# Reading a nanobody interface, swap by swap

An aspartate, the only one in the site, offers its negative charge from a helix of our target, a transcriptional repressor from Cytophagales. The binder is a nanobody. All structures and binding outcomes here are computed rather than measured.

Target sequence: MLSSTSARYFITLAESTLADQNIVLTAKKKRILEEILNGQGSFDAESVYLRLCNQGRCVSRSTVYNTLAVLVRAGLLMIGHDPHRKLQIYHLQYKGIPLSASGSP

Starting nanobody: QVQLQESGGGLVQAGGSLRLSCAASGGISSIYMMGWFRQAPGKEREFVAASRWRGGNTYYADSVRGRFTISRDNAKNTVYLEMNSLKPEDTAVYYCAAASRHKGSSGQPYFTSFWGQGTQVTVSS

In silico complex, binder last:
């Protein structure tokens, strides 16, 4: 779980790095980004899709997968693999992310 | 690697203006973005503003948009925060931050952040 400060820093980096690729951080992409920042630090793409849909904030699967791929290329996510589930796991990349009010970096 | 030194903090009356500076040294070529955060006593550190090192894109928190301006001087490796129409609620320690972009051993890009020690801004009513 990320602090609000870390989430805002991550969103700012995402907006900037996507702009480098001529990709706008649209409302749908931001919705996906906010969902992954609210959750655990690792996740699979389908779980993100299902959580958004269960909240009444659904976006297409292709939008979810494409957004995650762009975030990996930007250096904001890493890809791993869950051998038990045979699927890609994404990890938030946080080396040096800003402090929360309750802790040090 | 990247070292950040803030300056320009102080005491100012409400409605006044102040300009903060943050000079970067070391690791300059890896810097992707620089910006400012602030922390009031008993509160979480919050994002204020950020500027791309190259390209000129800027980003602001809603609470400061229209009052604060971030800018940079690449020749001096320095980023500035021009603060206008200051309010008592702007009172905080202001921290400079830099995000640097790297490649890991697997070739995957990643970011690291560096922080200054902070400069106090106090806005009296």
């Amino acid at each position: 779980m990320l602090s609000s400060t870390s989430a805002r820093y991550f969103i700012t980096l995402a907006e900037s790095t996507l702009a480098d690729q001529n990709i706008v951080l649209t409302a749908k992409k931001k919705r996906i980004l906010e969902e992954i920042l609210n959750g655990q630090g690792s996740f699979d793409a389908e779980s993100v899709y299902l959580r958004l849909c269960n909240q009444g904030r659904c976006v297409s699967r292709s939008t979810v997968y494409n957004t995650l791929a762009v975030l990996v290329r930007a250096g904001l996510l890493m890809i791993g693999h869950d051998p038990h589930r045979k699927l890609q796991i994404y990890h938030l990349q946080y080396k040096g992310i800003p402090l929360s009010a309750s802790g040090s970096p | 690697q990247v070292q950040l030194q803030e300056s320009g903090g102080g005491l100012v009356q409400a409605g006044g203006s102040l300009r903060l500076s943050c000079a970067a040294s070391g690791g300059i070529s890896s810097i992707y973005m620089m910006g400012w955060f602030r922390q009031a006593p008993g509160k979480e550190r919050e994002f204020v503003a950020a500027s791309r090192w190259r390209g000129g894109n800027t980003y602001y928190a809603d609470s400061v948009r229209g009052r604060f301006t971030i800018s940079r001087d690449n020749a001096k490796n320095t980023v500035y925060l021009e603060m206008n129409s200051l309010k008592p609620e702007d009172t905080a320690v202001y921290y400079c931050a830099a995000a640097s972009r790297h490649k890991g051993s697997s070739g995957q890009p990643y970011f690291t952040s560096f922080w200054g020690q902070g400069t106090q801004v106090t806005v009296s009513s």

Numbering runs sequentially along each chain, not by an antibody scheme, and residues are the binder's unless marked as the target's. Each variant is built from and compared with the reference, the best design so far.

## 1. Positions 108, 111 and 113

Is swapping Q to F at position 108, F to L at 111 and S to T at 113 affinity-enhancing, affinity-reducing or neutral? Strongly affinity-reducing, by prediction.

In the reference's CDR3 loop, Q108 hydrogen-bonds to the target backbone, F111 rests against target L13, T17, G75 and L76, and S113 bonds to target Y9. The variant has no reliable pose, so the cause stays open.

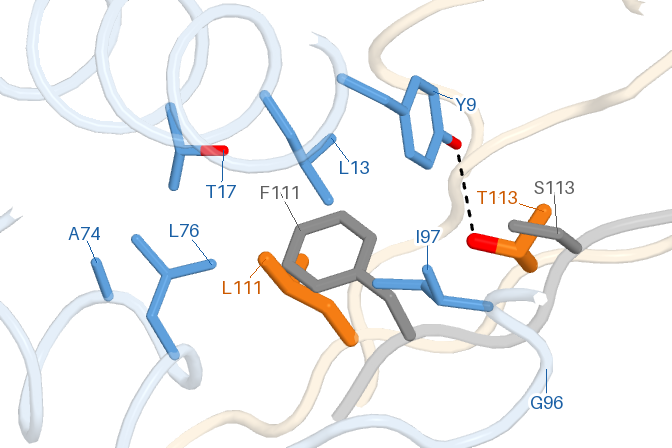
F to L at 111 and S to T at 113 (old side chains gray, new orange), with target Y9, L13 and L76 in blue. Throughout, dashed lines are the polar contacts of just the one model drawn; the text goes by what most predictions agree on, which may be fewer bonds.

## 2. Positions 52, 59 and 109

With R to D at position 52, Y to H at 59 and P to H at 109, does the binder hold on more tightly? Seemingly not; its predicted grip loosens.

In CDR2, D52 keeps a hydrogen bond to target S16 but loses the salt bridge to the aspartate, target D20, which may now repel it. H59 touches target T12 but misses target E15 and S16, and H109 makes little contact.

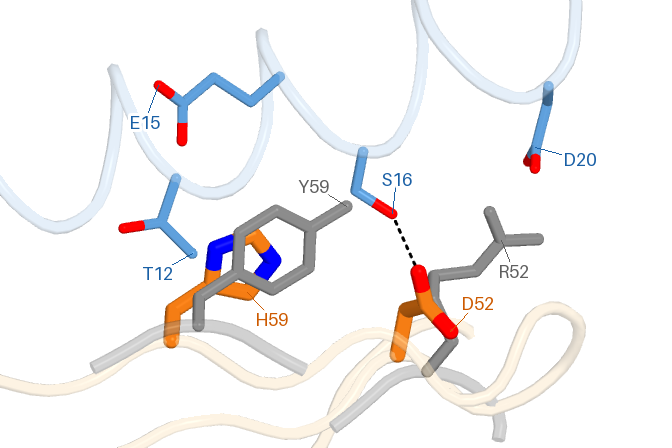
Y to H at 59 and R to D at 52, with target T12, E15, S16 and D20.

## 3. Positions 110 and 111

Do Y to W at position 110 and F to I at 111 weaken or strengthen the association? They weaken it greatly, as modelled.

Y110 lay against target Q93 and K95. A bulkier ring there, or branched isoleucine replacing flat F111, may fit poorly, but no dependable pose shows which.

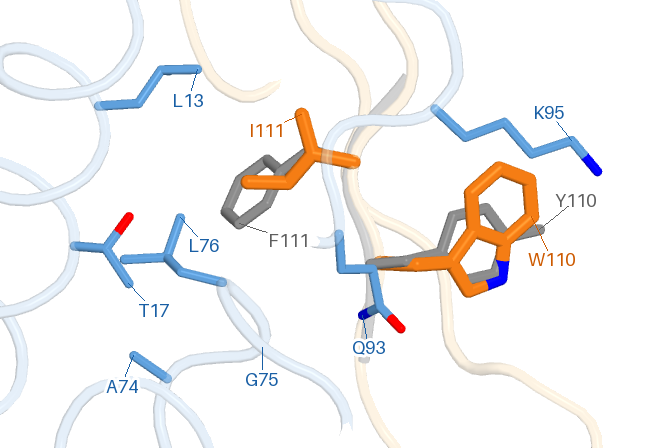
F to I at 111 and Y to W at 110, with target L13, L76, Q93 and K95.

## 4. Positions 34, 109 and 112

Do M to I at position 34, P to N at 109 and T to N at 112 make a weaker or stronger partner? Stronger, it appears from the prediction.

Proline leaned on target G75, whereas asparagine, with its amide, hydrogen-bonds to the backbone of target R73. I34 makes no lasting contact, N112 only grazes the target, and S113 loses its bond to target Y9. The new backbone bond plausibly helps, though no swap is isolated. All three enter the reference.

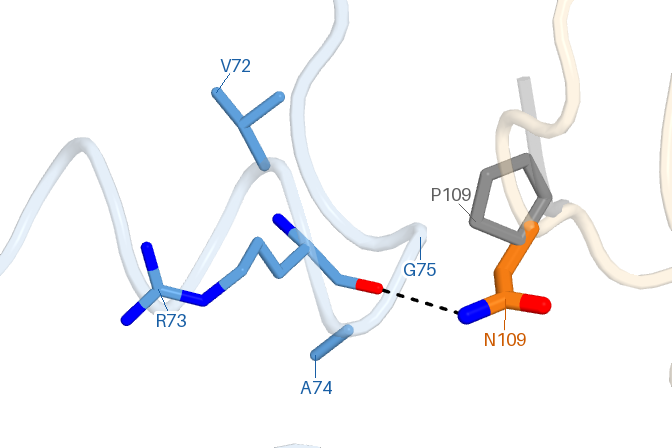
P to N at 109, with target V72 through G75.

## 5. Positions 104 and 113

How would you classify G to T at position 104 with S to A at 113? Affinity-enhancing, as computed.

S113 bonded to the backbone of target K95 and touched target P98. A113 bonds to that lysine backbone to backbone and nestles against target G96, perhaps because a methyl group suits such close quarters. Position 104 makes no steady contact either way, but could influence loop shape. Both swaps carry forward.

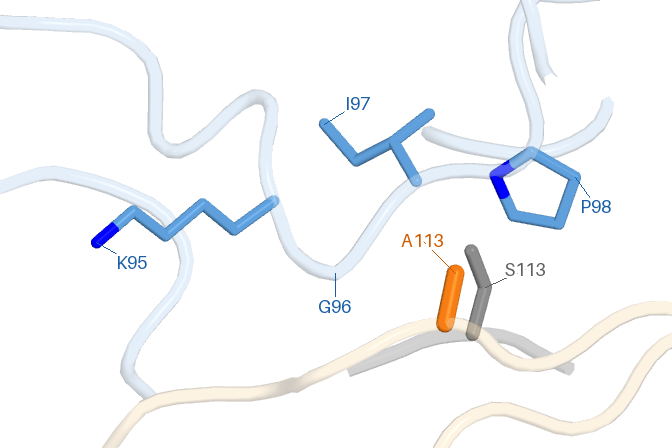
S to A at 113, with target K95 through P98.

## 6. Positions 59, 97 and 111

Do Y to F at position 59, A to L at 97 and F to N at 111 tighten the hold? Seemingly not; the predicted grip loosens sharply.

No trustworthy pose emerges. F111 had covered target T17, G75, L76 and G96, which small, polar asparagine probably cannot do. The lost hydroxyl at 59 and added bulk at 97 may also matter.

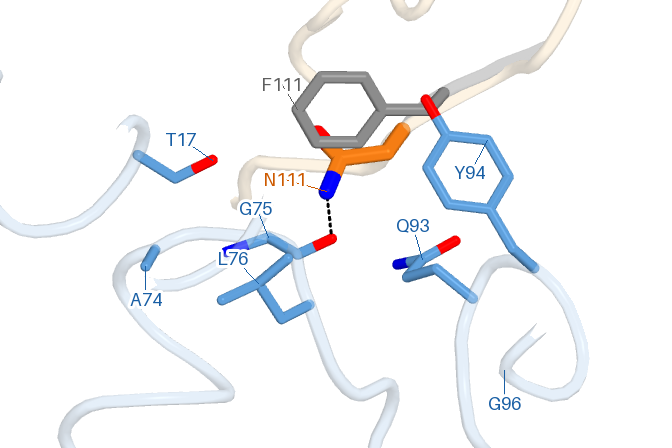
F to N at 111, with target T17, G75, L76 and G96.

## 7. Positions 97 and 101

Does swapping A to S at position 97 and R to E at 101 weaken or strengthen the association? It is predicted to weaken it.

R101 formed a salt bridge with target D20 and bonded to the backbone of target A74. Glutamate does neither, and its charge ill suits an acidic neighbour. S97 merely brushes target Y9.

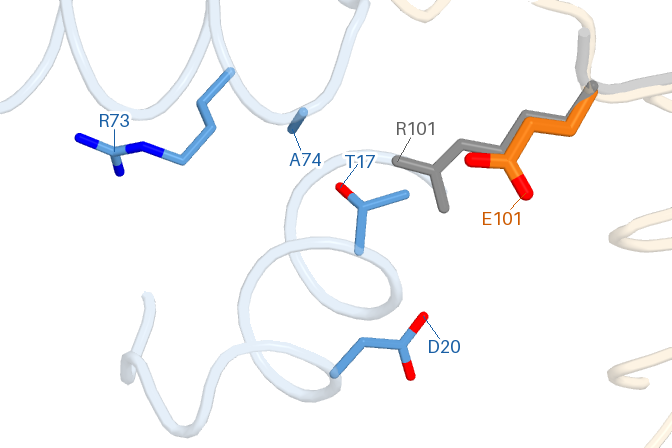
R to E at 101, with target D20 and A74.

## 8. Positions 50 and 59

Is the variant with A to H at position 50 and Y to G at 59 a weaker or stronger partner? Weaker, the prediction suggests.

H50 gains contact with target Y9 and T12, but glycine gives up the tyrosine's packing along target T12, E15 and S16. R101 also loses its salt bridge. The gain apparently cannot cover the losses.

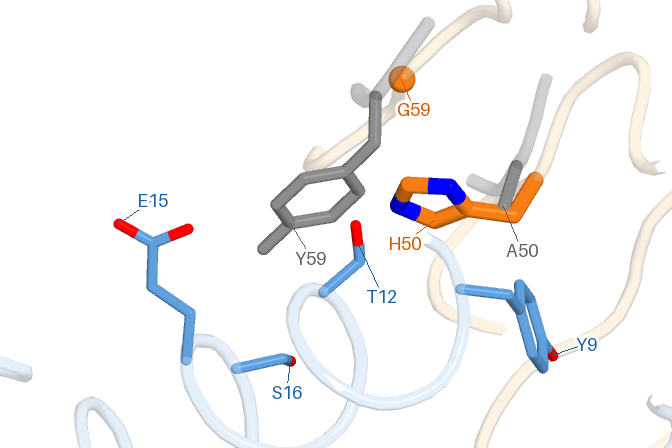
Y to G at 59 and A to H at 50, with target Y9, T12, E15 and S16.

## 9. Positions 100, 101 and 113

Do S to V at position 100, R to L at 101 and A to S at 113 enhance affinity, reduce it or neither? They reduce predicted affinity.

Leucine cannot reproduce arginine's polar links to target D20 and A74, and S113 loses the backbone bond to target K95. V100 finds no steady contact in return.

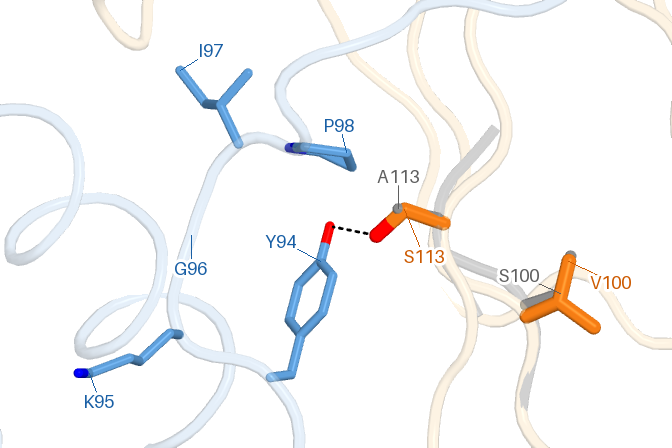
A to S at 113 and S to V at 100, with target Y94 through P98.

## 10. Positions 108, 111 and 112

With Q to V at position 108, F to S at 111 and N to Y at 112, is the hold tighter? Seemingly not; the modelled grip is far looser.

The variant cannot be placed with confidence. Valine lacks the amide that reached target V72, and serine lacks the ring that met target L76, so both are suspects, as is the bulk of Y112.

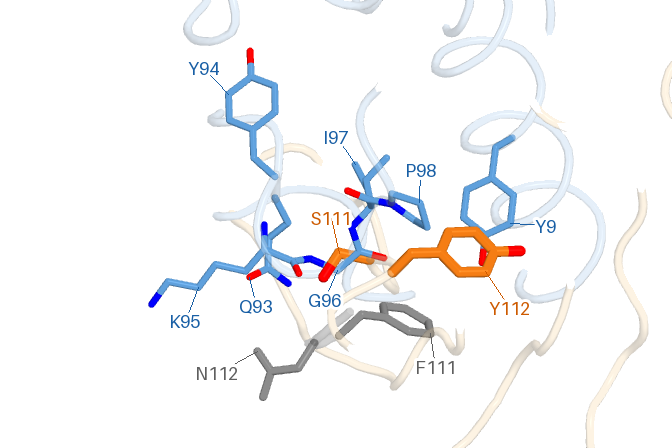
F to S at 111 and N to Y at 112, laid onto the earlier pose, with target Y9 and Q93 through P98.

## 11. Positions 108 and 110

Do Q to E at position 108 and Y to K at 110 weaken or strengthen the association? They weaken it, by prediction.

Glutamate matches glutamine's size but cannot donate a hydrogen bond, which probably explains the lost link to the backbone of target V72. K110, like the tyrosine, hardly meets the target.

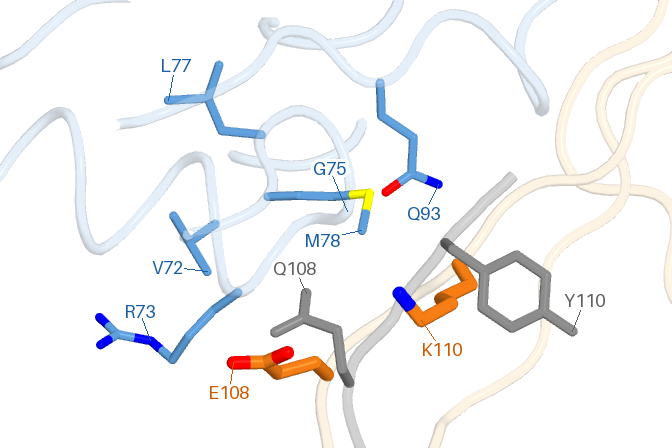
Q to E at 108 and Y to K at 110, with target V72, G75 and Q93.

## 12. Positions 109, 110 and 112

Do N to T at position 109, Y to F at 110 and N to S at 112 make a weaker or stronger partner? Weaker, as modelled.

T109 trades the hydrogen bond to target R73 for packing against target A74 and G75, while R101 loses its bond to that alanine. Positions 110 and 112 stay peripheral, so the missing bonds seem the likelier cause.

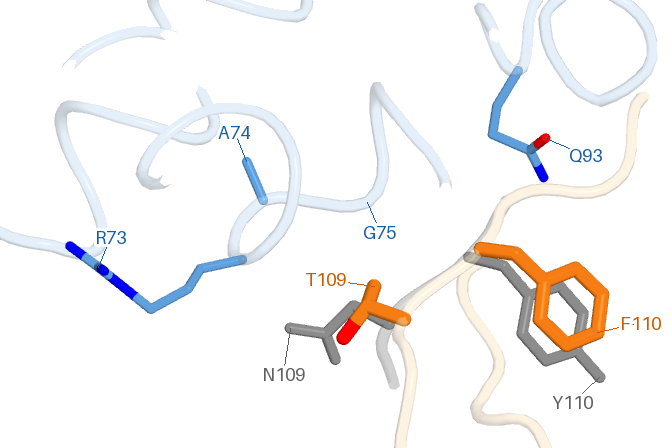
N to T at 109 and Y to F at 110, with target R73, A74, G75 and Q93.

## 13. Positions 108 and 113

How would you classify Q to N at position 108 with A to F at 113? Affinity-reducing, in the prediction.

The shorter amide apparently cannot reach its partner, target V72. F113 finds hydrophobic contact with target L13 and I97, but the backbone bonds to target K95 and G96 disappear, suggesting that the ring displaces the chain.

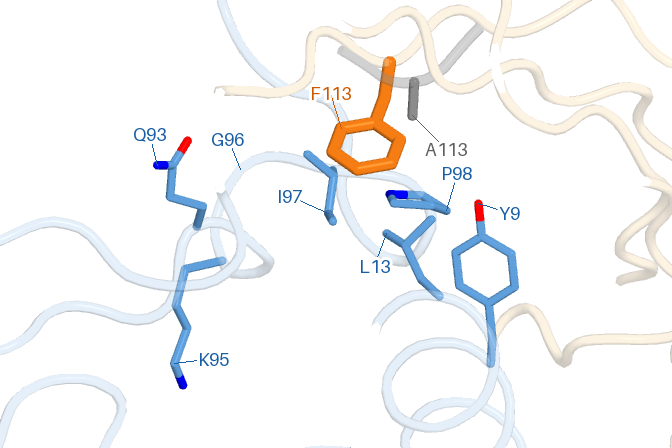
A to F at 113, with target L13, K95, G96 and I97.

## 14. Positions 109 and 111

Do N to S at position 109 and F to H at 111 give a tighter hold? Seemingly not; the computed grip loosens greatly.

S109 loses the bond to target R73. H111 touches target L13 but abandons phenylalanine's contacts, including the backbone bond with target G96. A smaller, more polar ring seems a poor substitute.

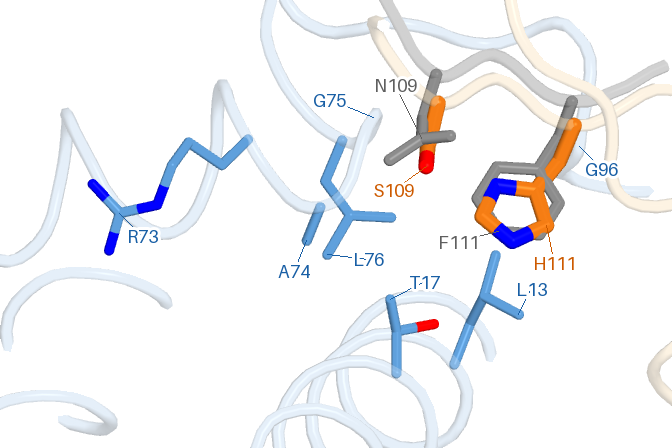
F to H at 111 and N to S at 109, with target L13, R73, L76 and G96.

## 15. Positions 101, 108 and 113

Do R to L at position 101, Q to R at 108 and A to V at 113 weaken or strengthen the association? They are predicted to weaken it severely.

L101 loses the links to target D20 and A74, and R108 the bond to target V72. V113 adds packing against target I97 but drops the bond to target K95. Much of the loop's polar anchoring thus goes at once.

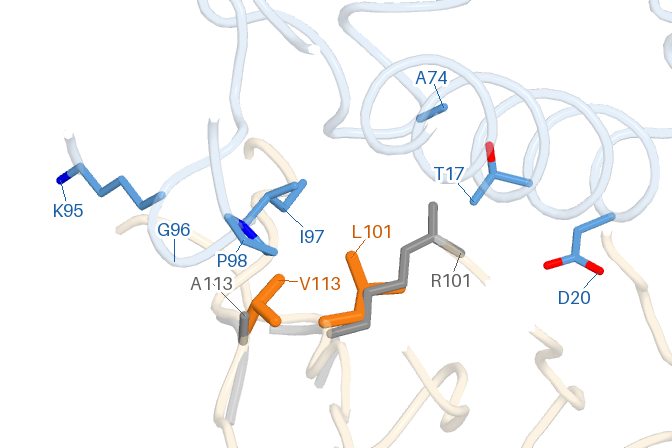
A to V at 113 and R to L at 101, with target D20, A74, K95 and I97.

## 16. Positions 52, 110 and 113

With R to S at position 52, Y to M at 110 and A to S at 113, is the binder a weaker or stronger partner? Far weaker, the prediction suggests.

Short, neutral S52 cannot replace arginine's salt bridge to target D20. Without a credible pose, however, contacts cannot explain the size of the drop.

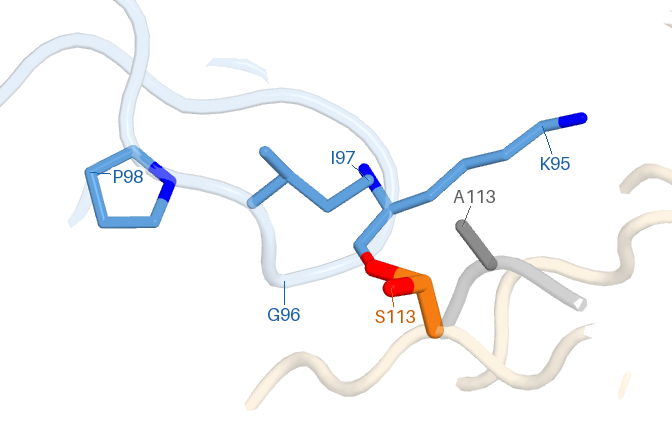
A to S at 113, with target K95 through P98.

## 17. Positions 52, 59 and 110

Is swapping R to N at position 52, Y to M at 59 and Y to F at 110 affinity-enhancing, affinity-reducing or neutral? Affinity-reducing, as computed.

As in variant 2, position 52 keeps target S16 but loses target D20, and position 59 retains only target T12. F110 stays marginal. Because asparagine is uncharged, repulsion seems unnecessary to explain this pattern.

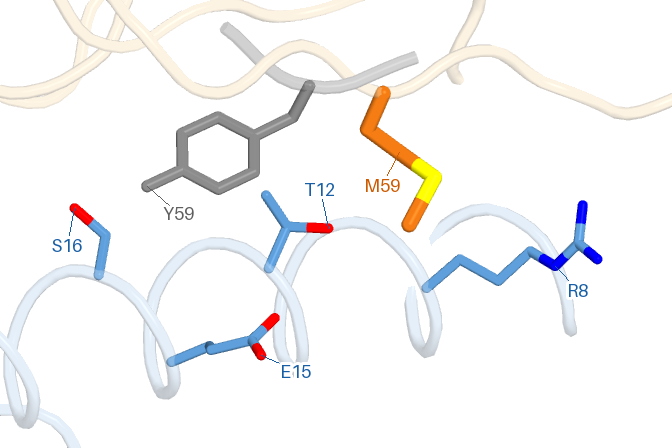
Y to M at 59, with target T12, E15 and S16.

## 18. Positions 108, 112 and 113

Do Q to R at position 108, N to Y at 112 and A to H at 113 tighten the hold? Seemingly not; the predicted grip is much looser.

Each swap adds bulk where CDR3 ran beside target V72, K95 or G96. Crowding is plausible, although no reliable pose confirms it.

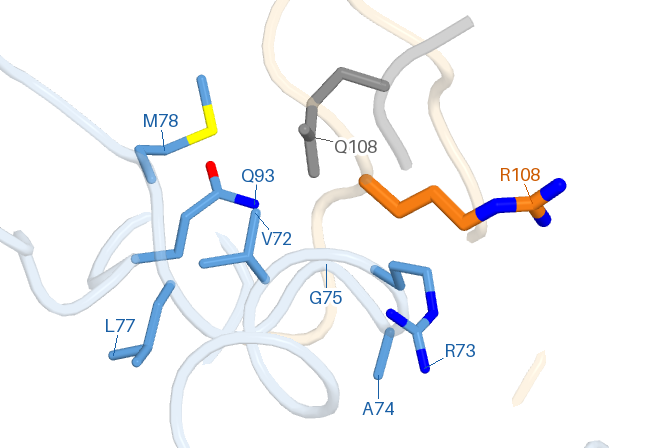
Q to R at 108, laid onto the earlier pose, with target V72, R73 and L77.

## 19. Positions 59 and 108

Do Y to N at position 59 and Q to A at 108 weaken or strengthen the association? They weaken it greatly, as modelled.

N59 no longer reaches target E15 and S16, A108 loses the bond to target V72, and R101 lets go of target A74. Shorter side chains appear to cost contact in both CDR2 and CDR3.

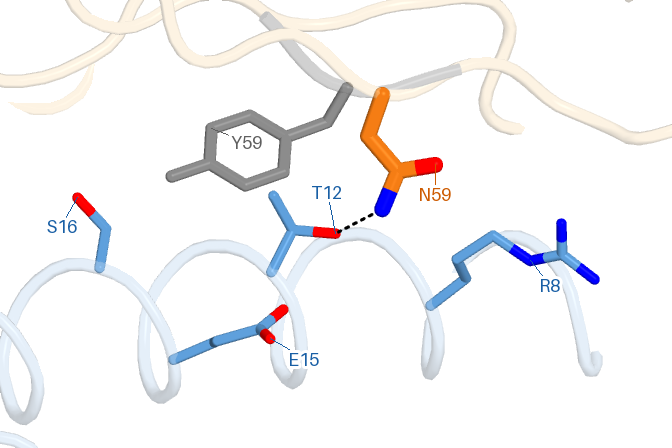
Y to N at 59, with target R8, T12, E15 and S16.

## What the predictions favor

The best design is variant 5, which carries I34, T104, N109, N112 and A113. It is predicted to bind far better than the start, with moderate confidence in its modelled interface.

Final sequence: QVQLQESGGGLVQAGGSLRLSCAASGGISSIYMIGWFRQAPGKEREFVAASRWRGGNTYYADSVRGRFTISRDNAKNTVYLEMNSLKPEDTAVYYCAAASRHKTSSGQNYFNAFWGQGTQVTVSS

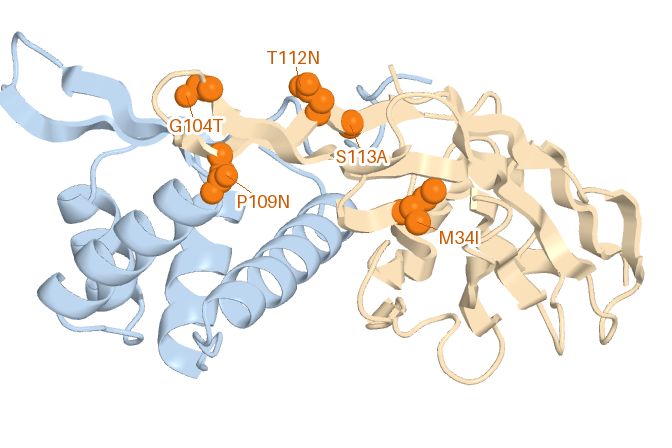
The whole final complex, target pale blue and binder pale orange, with side chains that differ from the start as orange spheres.

Since swaps always came in groups, each preference is an inference. Along the target helix bearing T12 to D20, the predictions favor a broad tyrosine at 59 and arginines at 52 and 101 to pair with the aspartate. Y32 and M33 also contact this helix, while framework F37, F47 and W115 cover target Y9 or P98, but none of these was varied.

In CDR3, they favor amides that bond to the target's backbone, glutamine at 108 and asparagine at 109. They also favor hydrophobic phenylalanine at 111 and small alanine at 113, where the binder's backbone pairs with target G96 and K95.

They disfavor removing either arginine's charge, shrinking Y59, altering Q108 or enlarging A113. Above all, they argue for keeping F111: every variant that replaced it was predicted to bind far more weakly.